Designing a minibinder against a Balneolaceae ATPase

The starting design is a helical minibinder of 68 residues that sits against an ATPase from Balneolaceae, mainly through its first two helices. The target sequence may represent just one domain of that protein.

Target: MKRQKNRFFKQERTRIYDDNRIDPYREQMKYKEPARCTGCSALFINGRWSWEDTNEAASEALCPACRRIEDHYPAGIVEVGGSFFEDHRFEIMHMVQNIARVESEEHPLERIMNVEDNEESTVVNTTGMHLARRIGHALEQAYDGELDISYDAENYVRVSWSR

Starting design: QTLKELRNDLLQNYTEEFARAYREIRRILKESADPAGKAEAYRILRENAGKLSDEELRFLTLYIKSRQ

The binder's Arg7, Leu10, Leu11, Tyr14, Phe18, Tyr22 and Phe59 gather around Phe90, on a helix of the target. Along the binder's second helix, Arg23, Arg26 and Lys30 face an acidic stretch formed by target Glu86, Asp87 and Glu91. On the first helix, Lys4 and Arg7 reach a target strand at Val115 and Asp117.

All structures and effects on binding here are computed by a model, not measured. Each candidate is made from, and compared with, the best design so far, called the baseline.

What happens when Arg7Ile and Arg23Asn are made together? Arg7 lies against target Arg89 and Phe90 and forms a salt bridge with Asp117, while Arg23 touches target Asp87 and His88 and pairs with Glu91. Predicted binding is greatly reduced. The model cannot place this candidate reliably. Removing the charged partners may be responsible, but the two changes cannot be judged separately.

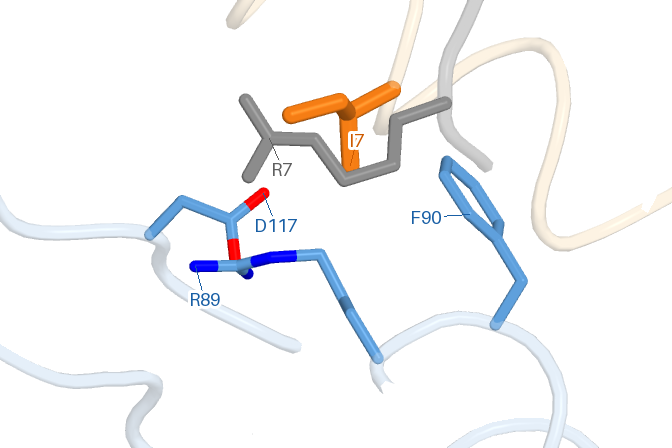
Arg7Ile beside target Arg89, Phe90 and Asp117, with the old side chain in gray, the new one in orange and target residues in blue. Throughout, dashed lines are the polar contacts of just the one model drawn; the text counts only contacts that most of the models share.

How does Arg7Glu fare with Gln12Phe? Arg7 pairs with target Asp117 but sits near the similarly charged Arg89, and Gln12 only grazes target His94 and Gln97. The modelled interface improves, and both changes enter the baseline. Glu7 forms a salt bridge with Arg89, although it is close to the negative Asp117, and Phe12 rests against His94 and Gln97. Either the new pairing or the ring's added contact could account for the gain.

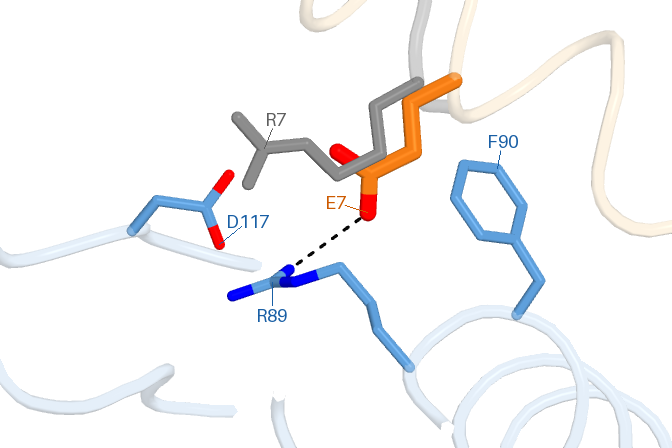
Arg7Glu with target Arg89, Phe90 and Asp117.

What does Lys4Gln do near the start of the first helix? In this baseline, Lys4 makes only faint contact with target Val115 and Asp117. Computed binding goes down. Gln4 makes a hydrogen bond to the Val115 backbone, while binder Arg23 loses its salt bridge to target Glu91. These mixed shifts offer no clear explanation.

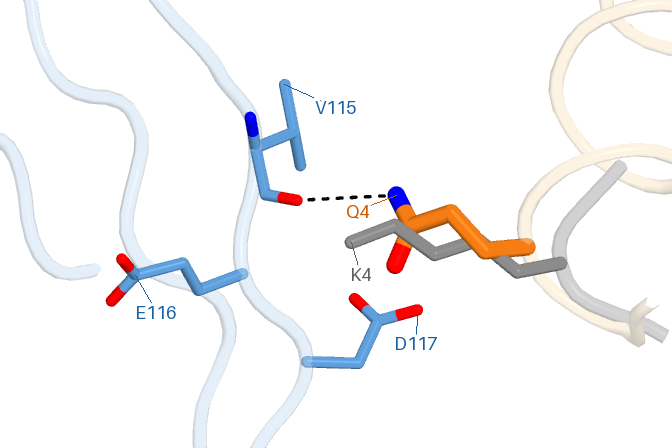
Lys4Gln next to target Val115, Glu116 and Asp117.

What follows from Phe18Ile and Arg26Tyr, both on the second helix? Phe18 contacts target Phe90, and Arg26 lies along target Glu86 while pairing with Asp87. The modelled interface deteriorates sharply, leaving no dependable arrangement to inspect. The cause could be the lost ring, the lost positive charge or both.

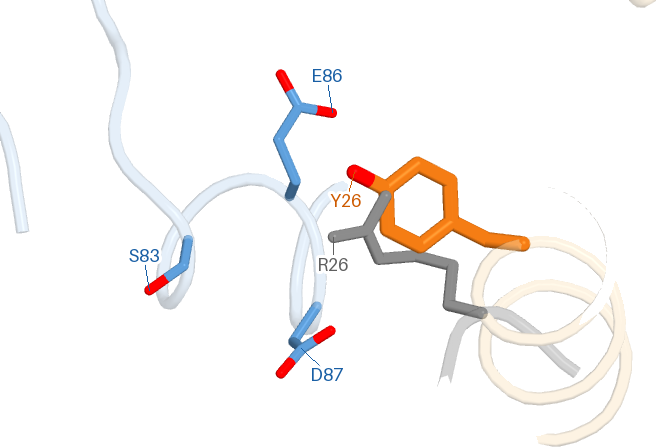
Arg26Tyr with target Ser83, Glu86 and Asp87.

How does Glu7Leu compare with the baseline? Glu7 bridges to target Arg89 and touches Phe90, with Asp117 nearby. Computed binding goes down by a wide margin. Leucine keeps the Phe90 contact but cannot form the salt bridge, which suggests that the pairing is worth more than relief from repulsion by Asp117.

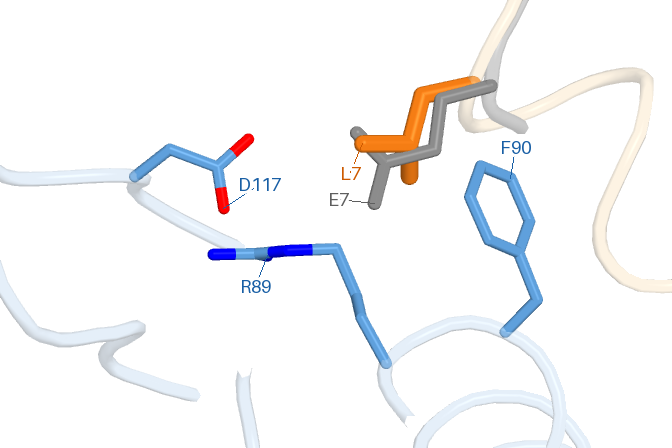
Glu7Leu among target Arg89, Phe90 and Asp117.

What about Lys4Leu combined with Glu7Val? Lys4 skims target Val115 and Asp117, and Glu7 meets target Phe90 and pairs with Arg89. Predicted binding is much reduced. Leu4 now touches Asp117, and Val7 lies against Arg89 and Phe90. Nonpolar contact with charged groups is probably a poor substitute for a salt bridge, though neither change is tested alone.

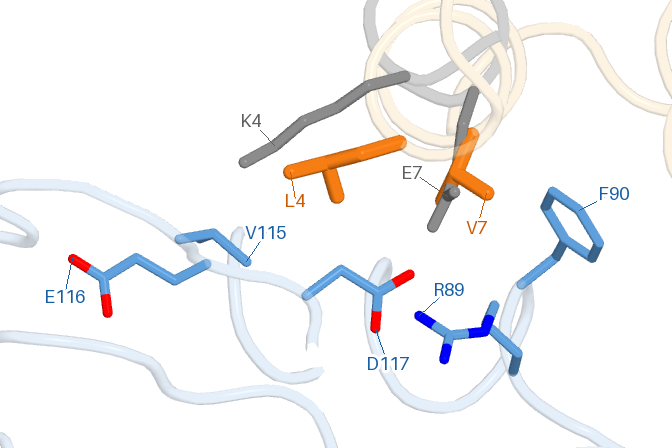
Glu7Val and Lys4Leu with target Arg89, Phe90, Val115 and Asp117.

What is the effect of Phe59Tyr, on the fourth helix? Phe59 is one of the rings around target Phe90. Predicted binding is improved, and Tyr59 is carried forward. It keeps the Phe90 contact, while binder Lys4 settles against target Asp117 and binder Arg23 loses its bridge to target Glu91. The added hydroxyl shows no hydrogen bond to the target, so the source of the gain is unclear.

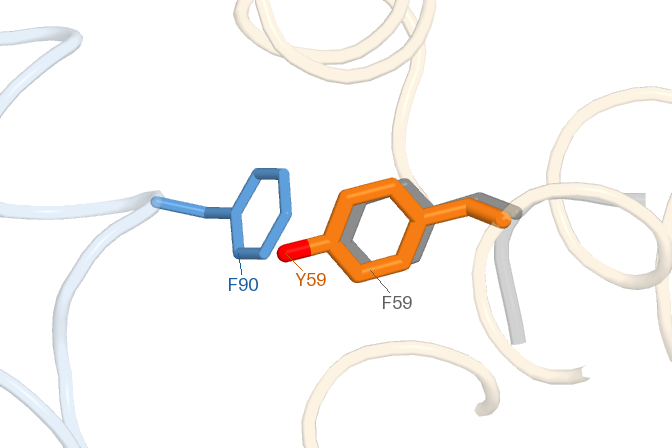
Phe59Tyr beside target Phe90.

How does the interface respond to Tyr22Ile? From the second helix, Tyr22 touches target Asp87 and Phe90 and makes a hydrogen bond to the Glu86 backbone. Computed binding goes down steeply, and the model finds no convincing placement. Isoleucine has neither the ring nor the hydroxyl, so it probably cannot span the same partners.

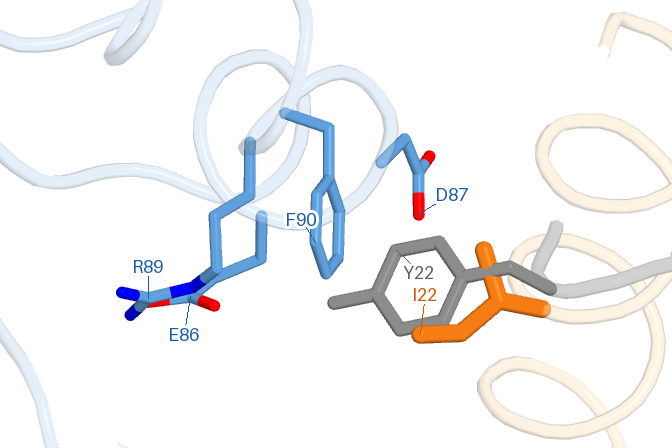
Tyr22Ile with target Glu86, Asp87, Arg89 and Phe90.

What comes of Leu10Thr in the first helix? Leu10 leans against target Phe90. The modelled interface deteriorates markedly. Thr10 still reaches the ring, so simple loss of contact is not the explanation. A smaller, more polar side chain may cover it less well, and threonine is also less suited to a helix.

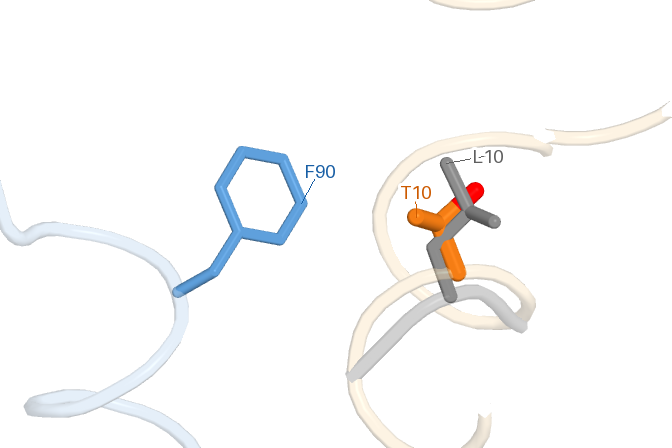
Leu10Thr next to target Phe90.

What does Tyr14Trp do in the loop between the first two helices? Tyr14 lies against target Phe90 in this baseline. Predicted binding is strongly reduced, even though Trp14 touches both Phe90 and target Glu91. The larger ring may fit awkwardly, but the contacts themselves do not show why.

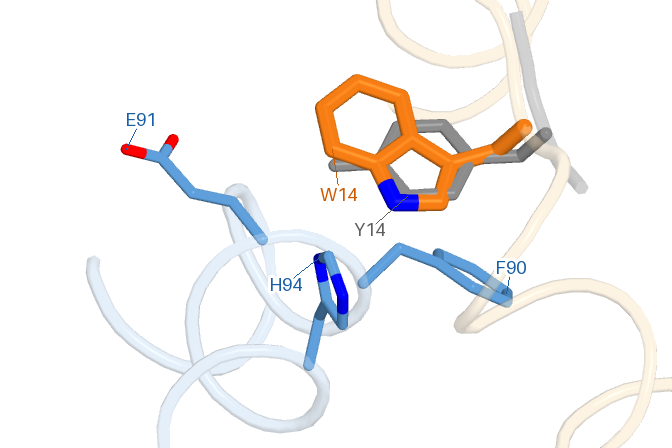
Tyr14Trp with target Phe90, Glu91 and His94.

And how does Tyr14Glu fare? It replaces the same ring beside target Phe90 with an acidic side chain. There is a large drop in computed binding, and the binder's position becomes uncertain. Glutamate gives up the aromatic contact and may be repelled by target Glu91. Together with the tryptophan candidate, this suggests that tyrosine's size and chemistry both matter.

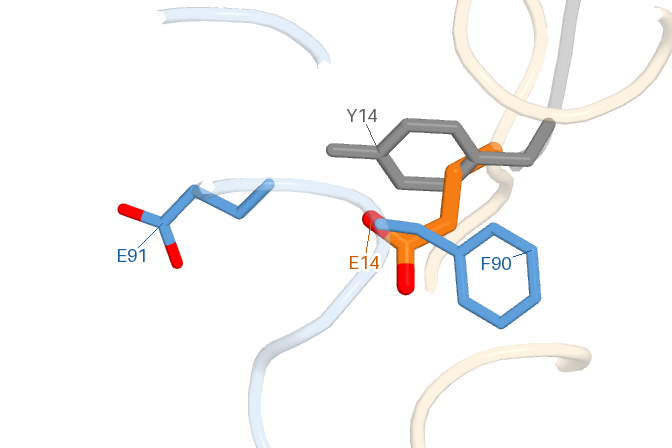
Tyr14Glu near target Phe90 and Glu91.

What happens when Phe12Gln restores the starting residue? Phe12 rests on target His94 and Gln97. Predicted binding is greatly reduced. Gln12 hardly reaches His94, and contacts regained by binder Tyr14 and Arg23 do not compensate. This candidate isolates position 12 and shows that the phenylalanine matters in the model, probably by covering more of the target helix.

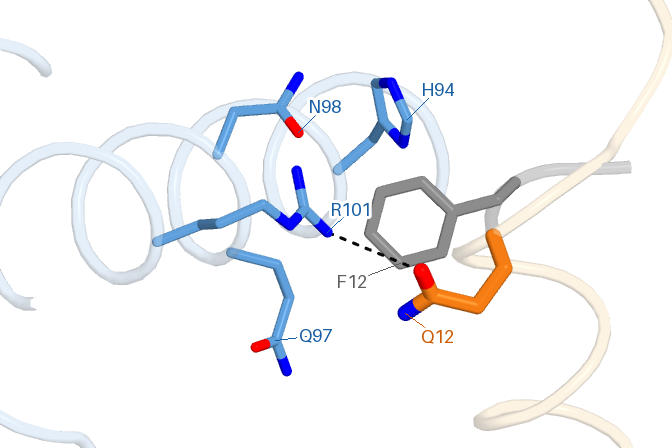
Phe12Gln with target His94, Gln97, Asn98 and Arg101.

Where does Arg26His leave the design? Arg26 runs alongside target Glu86 and forms a salt bridge with Asp87. The modelled interface deteriorates severely. His26 touches both residues without the bridge, and binder Leu10 loses contact with target Phe90. Histidine is shorter and mostly uncharged, which likely makes it a poor partner for this acidic patch.

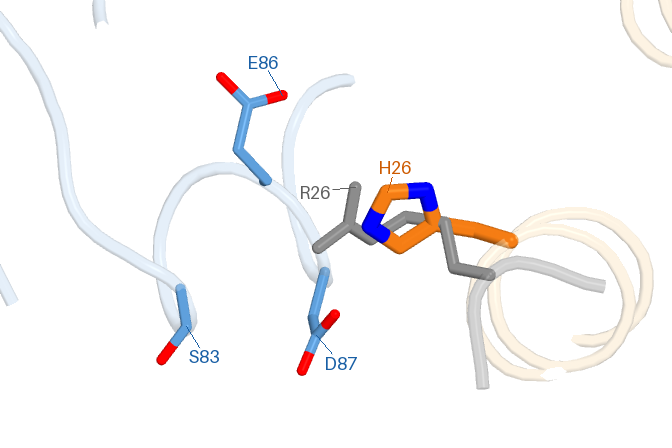
Arg26His facing target Ser83, Glu86 and Asp87.

What difference does Glu7Tyr make? Glu7 now lies against both target Arg89 and Phe90, with its salt bridge to the arginine intact. Computed binding goes down. Tyr7 keeps both contacts but lacks the charge pairing. The penalty is milder than leucine's in the earlier baseline, perhaps because an aromatic ring can lie favorably against arginine.

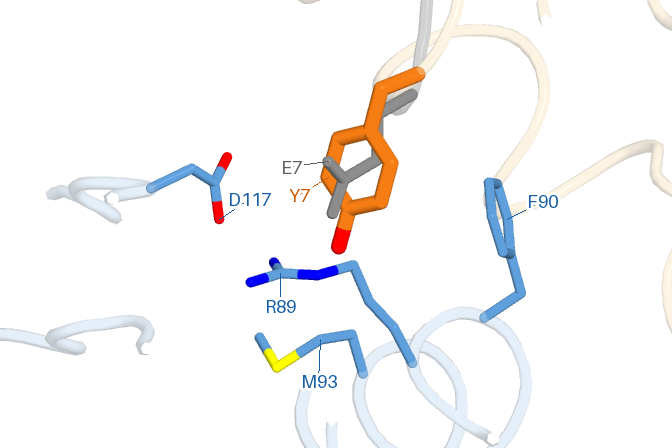
Glu7Tyr with target Arg89, Phe90, Met93 and Asp117.

How do Leu10Met and Phe18Leu behave together? Both original residues contact target Phe90. Predicted binding is reduced substantially. Both replacements still touch the ring, while binder Lys30 loses its salt bridge to target Asp87. The fit around Phe90 may depend on shape as well as hydrophobicity, although the share of each change is unknown.

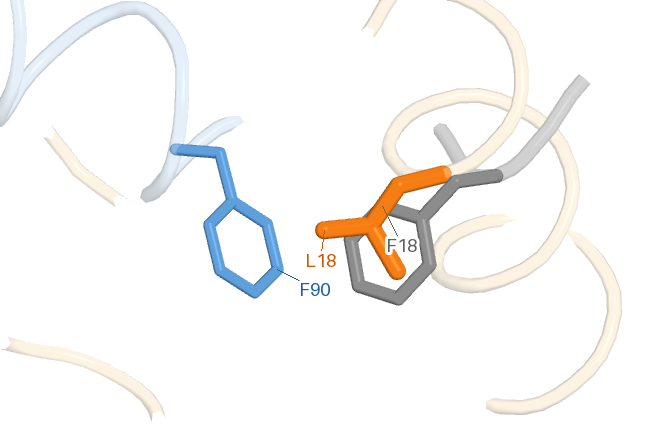
Phe18Leu beside target Phe90.

What if Phe18Leu is paired with Tyr22Val? Both original rings meet target Phe90, and Tyr22 also touches target Asp87 and bonds to the Glu86 backbone. Computed binding falls far below the baseline, and no trustworthy complex emerges. As in the other candidates at these positions, smaller aliphatic side chains seem unable to stand in for the rings.

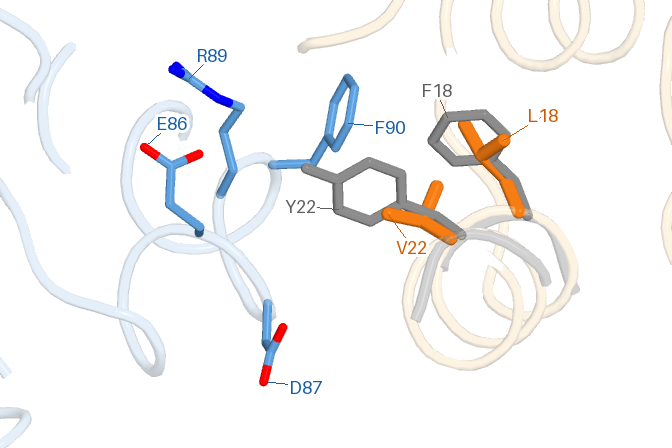
Tyr22Val and Phe18Leu, laid onto the earlier design's pose, with target Glu86, Asp87, Arg89 and Phe90.

What results from Leu11Tyr in the first helix? Leu11 sits against target Phe90 and Met93. Computed binding goes up, and this candidate becomes the baseline. Tyr11 keeps those contacts, lies along target Arg89 and forms a hydrogen bond with it, while its backbone bonds to target His94. Binder Tyr14 gains contact with target Glu91 and His94 as Phe12 loses His94. Tyrosine probably suits this spot because it serves nonpolar and polar neighbors at once.

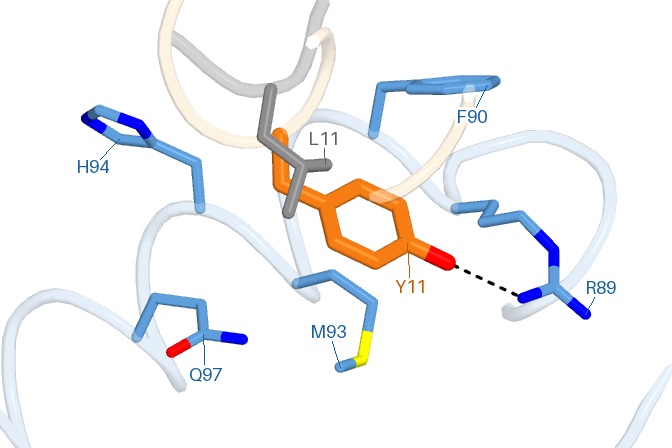
Leu11Tyr with target Arg89, Phe90, Met93 and His94.

How does Glu7Arg, a return to the starting residue, do in this setting? Glu7 touches target Phe90 and pairs with Arg89, close to Asp117. Predicted binding is essentially unchanged, and the baseline keeps Glu7. Arg7 bridges to Asp117 while sitting near the positive Arg89. Binder Tyr11 gains a hydrogen bond to Asp117, and Lys4 loses its bridge there. Either charge apparently finds a partner, which also points to Phe12 as the likelier source of the earlier joint gain.

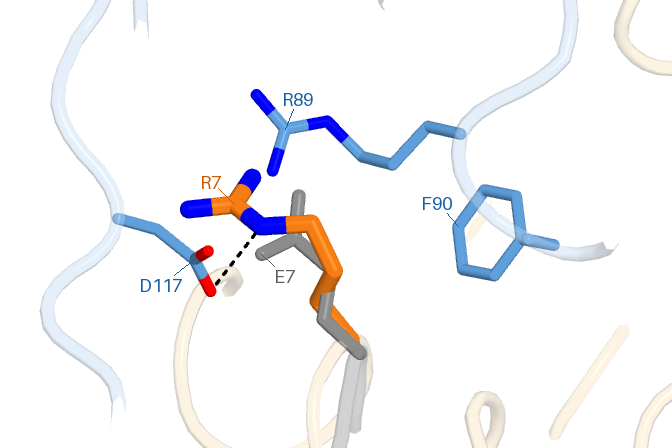
Glu7Arg among target Arg89, Phe90 and Asp117.

What does Leu10Gly do? Leu10 forms part of the wall around target Phe90. The modelled interface deteriorates greatly. Gly10 scarcely reaches the ring, and binder Lys4 loses its salt bridge to target Asp117. Removing the side chain probably leaves a gap, and glycine may also loosen the helix.

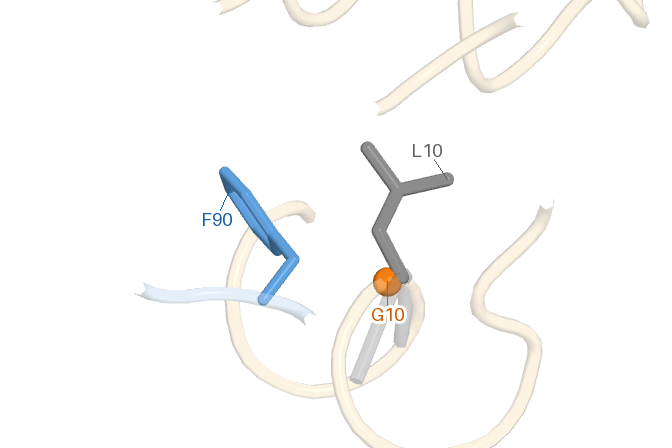
Leu10Gly next to target Phe90.

The best design overall carries Arg7Glu, Leu11Tyr, Gln12Phe and Phe59Tyr. Its predicted binding is greatly improved over the start, and its interface is modelled with confidence.

Final design: QTLKELENDLYFNYTEEFARAYREIRRILKESADPAGKAEAYRILRENAGKLSDEELRYLTLYIKSRQ

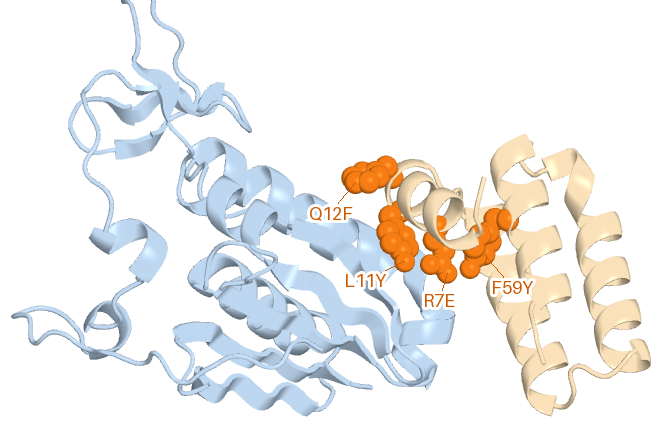
The whole final complex, with the target in pale blue, the binder in pale orange and the side chains that differ from the start as orange spheres.

Against this target, the predictions favor a closely fitted pocket around target Phe90, built from binder Leu10, Tyr11, Tyr14, Phe18, Tyr22 and Tyr59. Tyrosines at 11 and 22 combine that contact with hydrogen bonds to target Arg89 and the Glu86 backbone, respectively, while the preference for tyrosine at 59 remains unexplained. Beside the pocket, the predictions favor phenylalanine at binder position 12 against target Gln97, arginine at 26 to pair with target Asp87, and either glutamate or arginine at 7, between target Arg89 and Asp117.

The same predictions argue against uncharged replacements at binder positions 7 and 26, glutamine at 4 or 12, threonine or glycine at 10, and tryptophan or glutamate at 14. They also disfavor aliphatic residues at 22 and probably at 18, although Phe18 is only ever changed alongside another residue. Many disfavored side chains still touch target Phe90, so the choice at each pocket position appears to rest on matching size, shape and polarity.